A binder for this site on acetolactate synthase from Bacteroidota faces a mixed surface. Greasy side chains on strands and loops lie among hydroxyls, acids and bases, and covering the former risks stripping water from the latter.

The target sequence: MIIPQLSIFLENKSGRLTEVLEVLGKENIKITALSVADTSEFGILRLIVSDPEKAKSVLKQHLFTVNLSEVISVMAPNEAKYYAKVLKVLSDLDISVEYTYAFSRGSKSIIILRCSNNDDAIKALKDHEMELLNASELYKI

The starting nanobody: QLQLVESGGGLVQAGGSMRLSCAASRNISDMILGWHRQAPGKQRELVAKINEVGTGYADSVKGRFTISRDNTKNTVYLQMNSLKVEDTAVYYCAAFDIDRSRYYWGQGTQVTVSS

The two are predicted to dock like this:
């Protein structure tokens, strides 16, 4: 199940993150997940939102550099050992995880993954009976 | 994978002009493109960047350098005018893939500005 994620370039990210959130808020776009990846020179804001095409369009109108990236969502029990199990399935098949983040909903964890080959990762995770979420399922939690 | 190849460097007299080109092995239209430079004994520094929404320049080159791109040729350019001896450096083409959070770098091209 491929999930659309916003990937937003935040050069000099102070104040720019707030501006993104204000823009999305005015458009009534809900945020399911948020992660920031930092380097010394810039940040990448990663968002899972309720209306990704609208979000991309409105952010581009506000002169943000934004793409829709393809990621995978896995639901697992909220324990570190299940995170490790998900990652081990992928590493055992030489599927690289380019980045990952997670958030909790009650007793469950939602793990977001960007893999070197998302289709191979989906197959591997399904073959190991992992619960993958589609976009509509992810938005309902 | 993305490969970047710079060309156009060489020797130029102070006050002169030079244009650098960077050819990409595939479509780069949705990437952050830029030029960096590294003078002997110094840290690599950003010179110019371009994306779909605009351009940015280091203060030391504003008004003298212009970055541009031709998406149909997968090429990014740096026009350098009013060159100074201080502009002497190896110039590197860079592309940042936002989806993968990954930089790609060219091999560099030498620019030497003589007085």
């Amino acid at each position: 199940m491929i999930i659309p994620q916003l990937s937003i370039f935040l050069e000099n990210k102070s104040g720019r993150l707030t501006e993104v959130l204000e823009v999305l808020g005015k458009e009534n776009i809900k945020i399911t997940a948020l992660s920031v990846a930092d380097t010394s020179e810039f940040g990448i804001l990663r968002l899972i939102v309720s209306d990704p095409e609208k979000a991309k369009s409105v952010l581009k109108q506000h002169l943000f550099t934004v793409n829709l990236s393809e990621v995978i969502s896995v639901m697992a029990p909220n324990e570190a050992k299940y995170y490790a199990k998900v990652l081990k399935v992928l590493s055992d098949l030489d599927i690289s995880v380019e980045y990952t983040y997670a958030f909790s909903r009650g007793s469950k964890s939602i793990i977001i993954l960007r893999c070197s080959n998302n289709d191979d990762a989906i197959k591997a995770l399904k073959d190991h009976e992992m619960e993958l979420l589609n976009a509509s399922e992810l938005y309902k939690i | 994978q993305l490969q970047l190849v710079e060309s156009g460097g060489g020797l130029v007299q102070a006050g002169g002009s030079m244009r650098l080109s960077c050819a990409a092995s595939r479509n780069i239209s949705d990437m952050i493109l830029g030029w960096h430079r590294q003078a002997p004994g110094k840290q690599r520094e950003l010179v110019a960047k371009i994306n779909e929404v605009g351009t940015g320049y280091a203060d030391s080159v504003k008004g003298r350098f212009t970055i541009s791109r031709d998406n149909t040729k997968n090429t990014v350019y740096l026009q350098m005018n009013s060159l100074k001896v201080e502009d002497t450096a190896v110039y590197y083409c860079a592309a940042f893939d936002i989806d993968r959070s990954r930089y790609y770098w060219g091999q560099g091209t030498q620019v030497t500005v003589s007085s």

All structures and outcomes here are computed predictions, with nothing measured at the bench. Residues are numbered sequentially along each chain, without an antibody numbering scheme.

## Positions 53 and 100

Would the V53→L, R100→D variant lose grip on the target? Yes, its predicted grip loosens. In the starting binder, V53 rests against target L63, and R100 forms a salt bridge with target E98. An aspartate could repel E98, but the variant has no reliable pose to check this against.

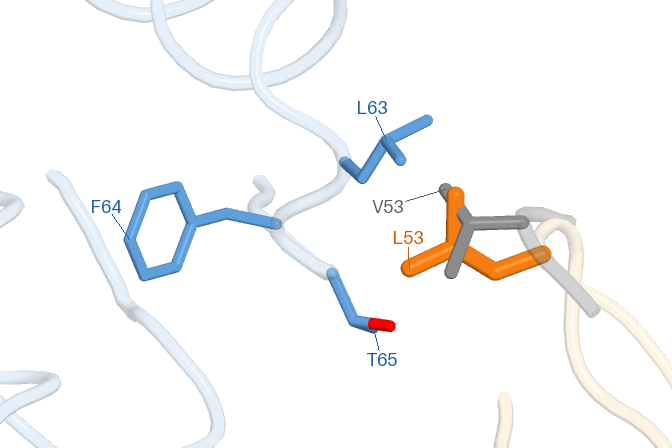
V53→L near target L63, F64 and T65, with the old side chain gray, the new one orange and target residues blue. Only one of the repeated predictions is pictured each time, with dashes for its possible hydrogen bonds; only those that persist from model to model count as bonds in the text.

## Two changes in CDR3

Would ordering F96→E with S101→M give us a better binder? No, a predicted equivalent, so the starting design stays. Binder F96 touches target F9, F42 and I44. In a shifted pose, its replacement keeps F9 and hydrogen-bonds to target T65, though near the target's acidic E11. Binder position 101 trades a hydrogen bond to target R46 for packing against I44. Gains and losses may cancel.

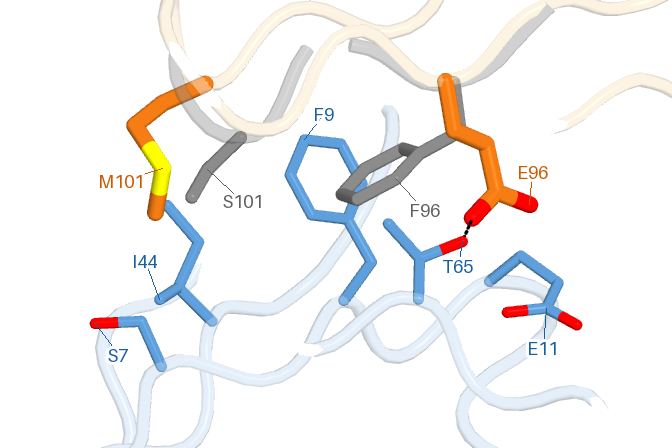
F96→E and S101→M near target F9, E11, I44 and T65, with the old binder laid onto the new pose.

## Neighbors in CDR2

What is the predicted effect of V53→Y and G54→R on binding? Positive, and this becomes the running best. The tyrosine reaches target F64 as well as L63, plausibly burying more greasy surface. The arginine replaces a glycine with no steady contact and sits near the target's like-charged R16. Elsewhere, binder N51 switches its hydrogen bond from target T65 to E11, and binder I98 gains target I44 and V66. Neither mutation is tested alone.

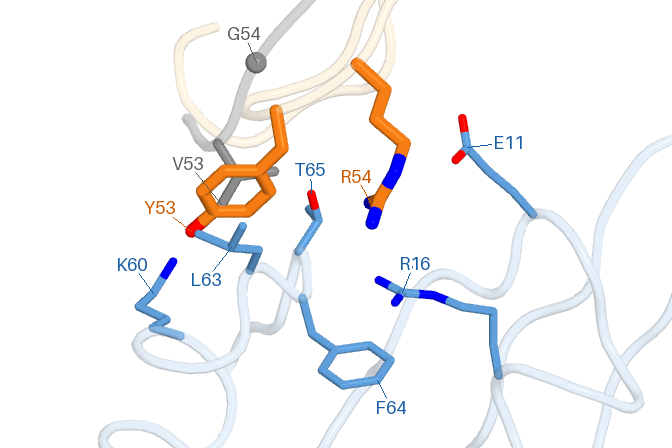
V53→Y and G54→R near target R16, L63 and F64.

## Charges on two loops

How does N51→K, E52→S, D99→A, R100→E fare against the running best? It is predicted to fare far worse. The original side chains hydrogen-bond to target E11 and S69 and form salt bridges with target K60 and E98. No dependable pose emerges, but disturbing all these pairings is a likely cause.

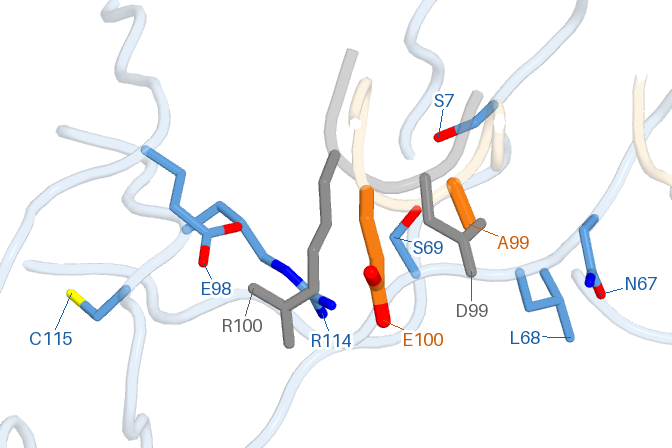
D99→A and R100→E near target S69, E98 and R114.

## Smaller side chains at 53 and 99

Would swapping in Y53→V with D99→S improve our hit? No, the prediction is a large setback, with no clear binding pose. Valine probably gives up the contact with target F64. Binder D99 lies against target N67 and hydrogen-bonds to S69, a role that a short, neutral serine may fill poorly.

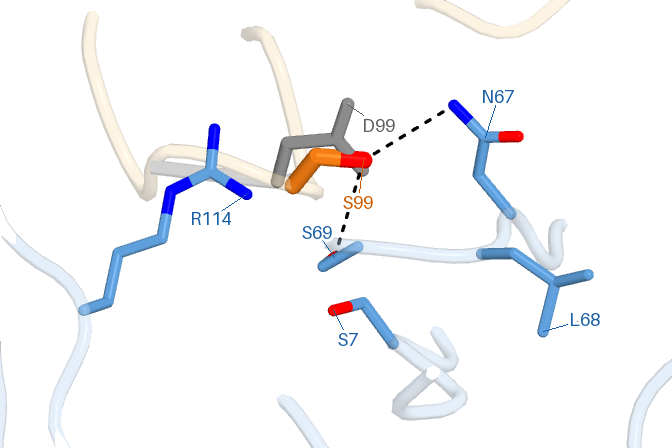
D99→S near target N67, S69 and R114.

## Positions 51, 53, 99 and 100

With N51→E, Y53→V, D99→S and R100→Y, is binding impaired? Yes, it is predicted to be. Binder position 53 loses target L63 and F64, and position 99 only grazes the surface. The new tyrosine hydrogen-bonds to target R114 but cannot replace the salt bridge to E98. The new glutamate trades a hydrogen bond with target E11 for one with T65. Fresh salt bridges from binder K49 and R102 apparently do not cover the losses.

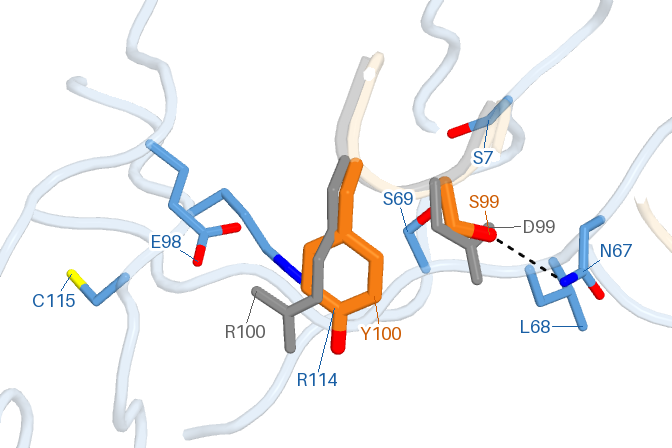
D99→S and R100→Y near target S69, E98 and R114.

## Changes across all three loops

If D30→R, M31→L, E52→A and D99→N were made together, would the binder lose grip? Yes, its modelled grip loosens sharply, and its pose is uncertain. Binder M31 has no steady contact, but D30, E52 and D99 bond to target N67, K60 and S69, respectively. Asparagine keeps aspartate's shape without its charge, though the accompanying mutations obscure whether that matters.

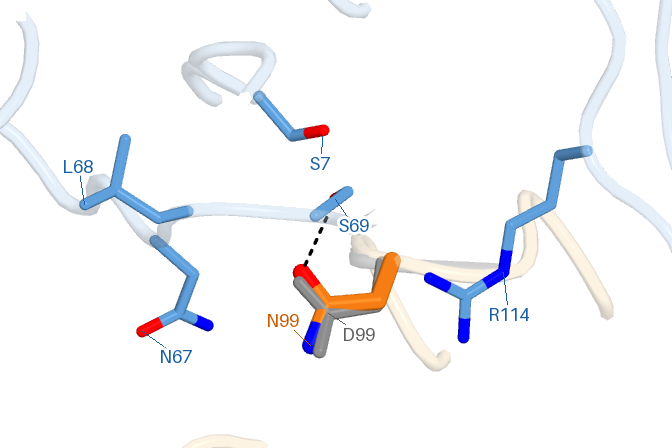
D99→N near target N67, S69 and R114.

## A pair of aspartates

Would ordering D30→Q with D99→Y get us a better binder? No, a worse one is predicted. Both aspartates touch the target strand carrying N67 and S69. A bulky ring might crowd that strand, but there is no trustworthy pose to confirm it.

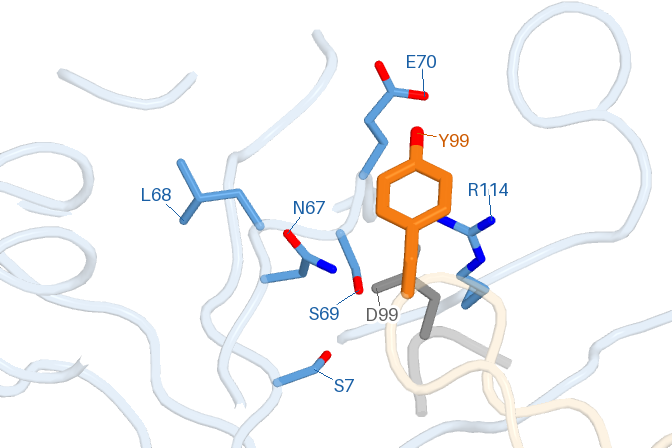
D99→Y near target N67, S69 and E70.

## Tyrosines in CDR3

What do R100→Y and S101→Y do to predicted binding? The effect is strongly negative, and no convincing pose appears. The running best uses these positions for a salt bridge to target E98 and a hydrogen bond to target R46. Two large, neutral rings may fit this charged region badly.

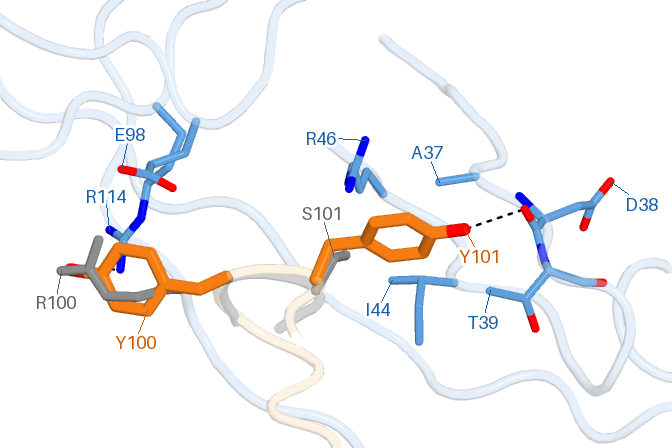
R100→Y and S101→Y near target R46, E98 and R114.

## Isoleucines and arginines

How does I32→L, R54→H, I98→V, R100→W compare with the running best? It fares worse in the prediction, with its placement unresolved. Both isoleucines touch target F9, and binder I98 also meets target I44, T65, V66 and N67. Reduced packing or the lost pairing with target E98 could outweigh any relief from removing a positive charge near target R16.

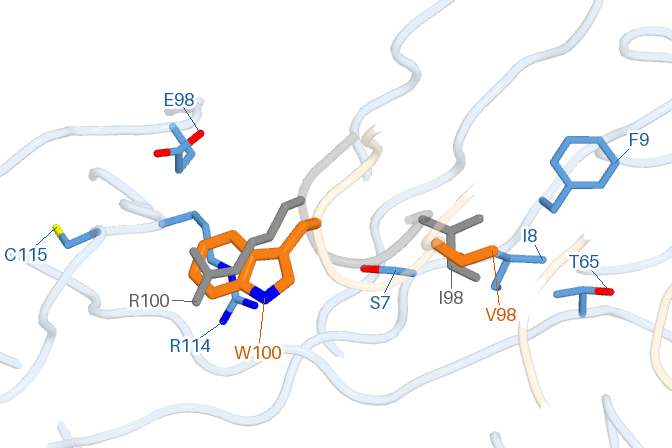
I98→V and R100→W near target F9, T65, E98 and R114.

## Positions 51 and 98

Would swapping the running best for N51→D with I98→M improve our hit? Yes, a large predicted improvement, and both mutations carry forward. Binder D51 gives up asparagine's hydrogen bond to target E11, whose charge it now shares, but bonds to target T65 and touches F9. Binder E52 gains a backbone hydrogen bond to T65, and framework L46 meets target E41. Methionine touches the same residues as isoleucine did. Its flexible chain may fit them better, but the contacts alone don't show that.

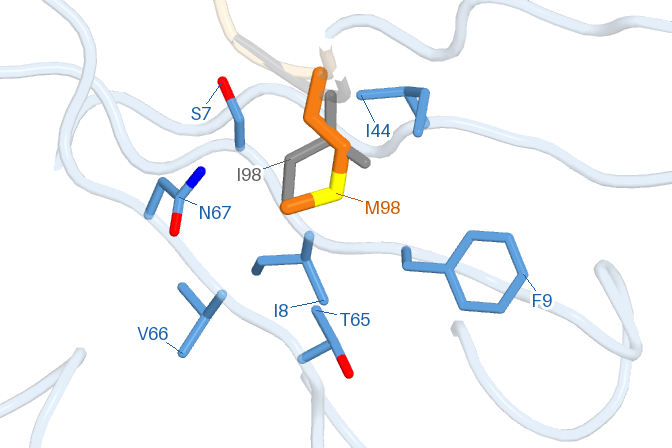
I98→M near target F9, I44, T65, V66 and N67.

## Positions 54, 99, 100 and 103

Do R54→N, D99→G, R100→Q and Y103→P impair binding? Yes, severely, according to the prediction. Binder position 54 loses its bonds to target E11 and the L63 backbone, while position 103 leaves target F42. Positions 99 and 100 merely brush the target where they had bonded to its S69 and E98. Glycine and proline may also reshape the loop.

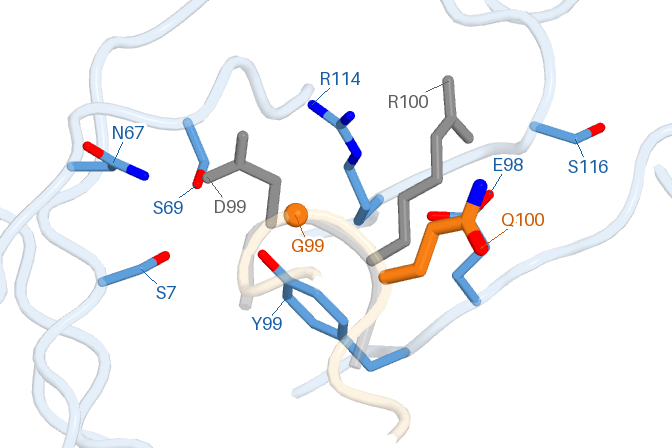
D99→G and R100→Q near target S69, E98, Y99 and R114.

## Positions 30, 52, 55 and 103

Would a D30→E, E52→A, T55→A, Y103→R variant lose grip? No, its predicted grip tightens, making it the running best. Binder R103 trades packing on target F42 for a salt bridge with E41. Position 30, previously just grazing target N67, now rests against it with a backbone hydrogen bond. Binder A52 gives up the salt bridge to target K60 but keeps its backbone bond to T65. Position 55 has no steady contact either way.

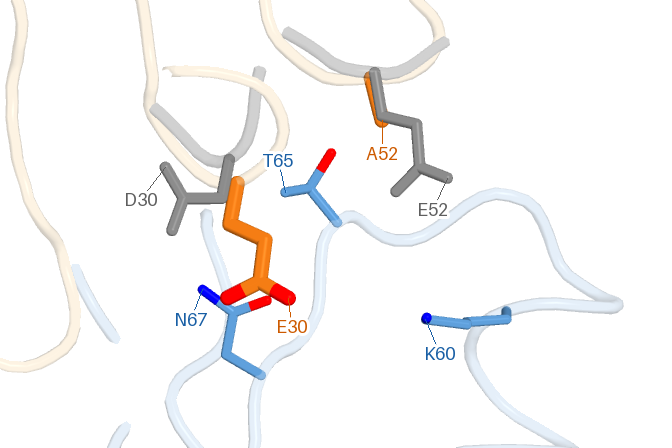
E52→A and D30→E near target K60, T65 and N67.

## Positions 32 and 103

Would ordering I32→Y with R103→K give us a better binder? No, it is expected to be far worse. Lysine keeps the salt bridge to target E41, and tyrosine touches target F42 as well as F9. However, binder E30 loses its backbone bond to target N67, and binder L46 and K49 lose their packing on E41 and F9. The larger ring may be displacing its neighbors.

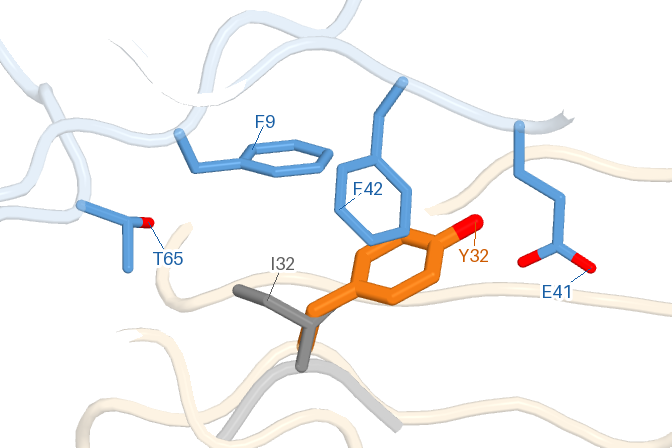
I32→Y near target F9, E41, F42 and T65.

## Along CDR3

What is the computed effect of F96→M, D99→L, R100→Q and S101→L on binding? Strongly negative, with no credible pose. The mutations remove an aromatic ring from target F42 and I44, along with polar partners for target S69, R114, E98 and R46. Leucine side chains cannot hydrogen-bond, which probably contributes.

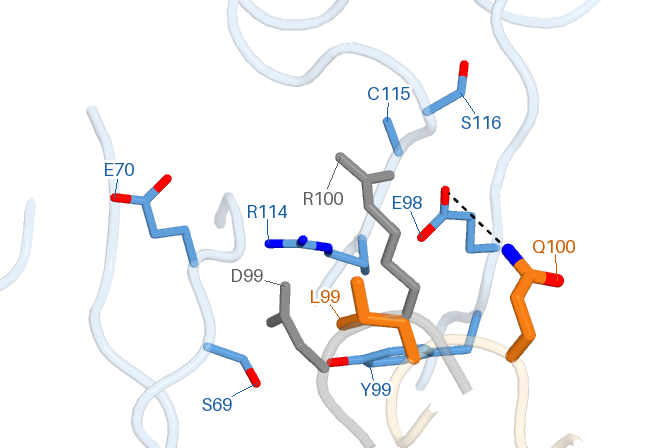
D99→L and R100→Q near target S69, E98 and R114.

## What this target wants

The best design carries D30→E, N51→D, E52→A, V53→Y, G54→R, T55→A, I98→M and Y103→R, and is predicted to bind far better than the start.

Its sequence: QLQLVESGGGLVQAGGSMRLSCAASRNISEMILGWHRQAPGKQRELVAKIDAYRAGYADSVKGRFTISRDNTKNTVYLQMNSLKVEDTAVYYCAAFDMDRSRRYWGQGTQVTVSS

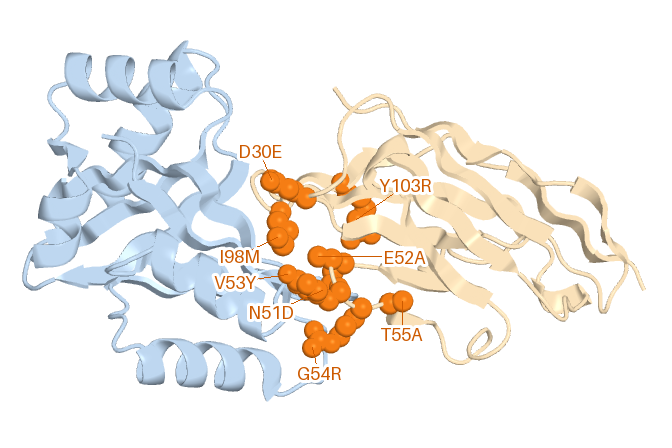
The final complex, with the target pale blue, the binder pale orange and side chains that differ from the start as orange spheres.

The predictions favor hydrophobic cover for target F9, F42 and I44, supplied by binder I32, F96 and M98, plus an aromatic at binder 53 against target L63 and F64. Position 96 has some latitude, since one variant with glutamate there holds level in a shifted pose.

Around that patch, they favor matched polar groups. Binder D51 bonds to target T65, D99 to target S69 and R114, R100 to target E98, S101 to target R46, and R103 to target E41. Binder positions 30 and 52 add backbone hydrogen bonds, and a small side chain suffices at 52.

Above all, the predictions argue against replacing binder D99 or R100, since every variant that does so falls behind. A bulky ring at binder 32 also looks risky. Because the mutations always arrive in groups, these preferences for individual positions remain inferences.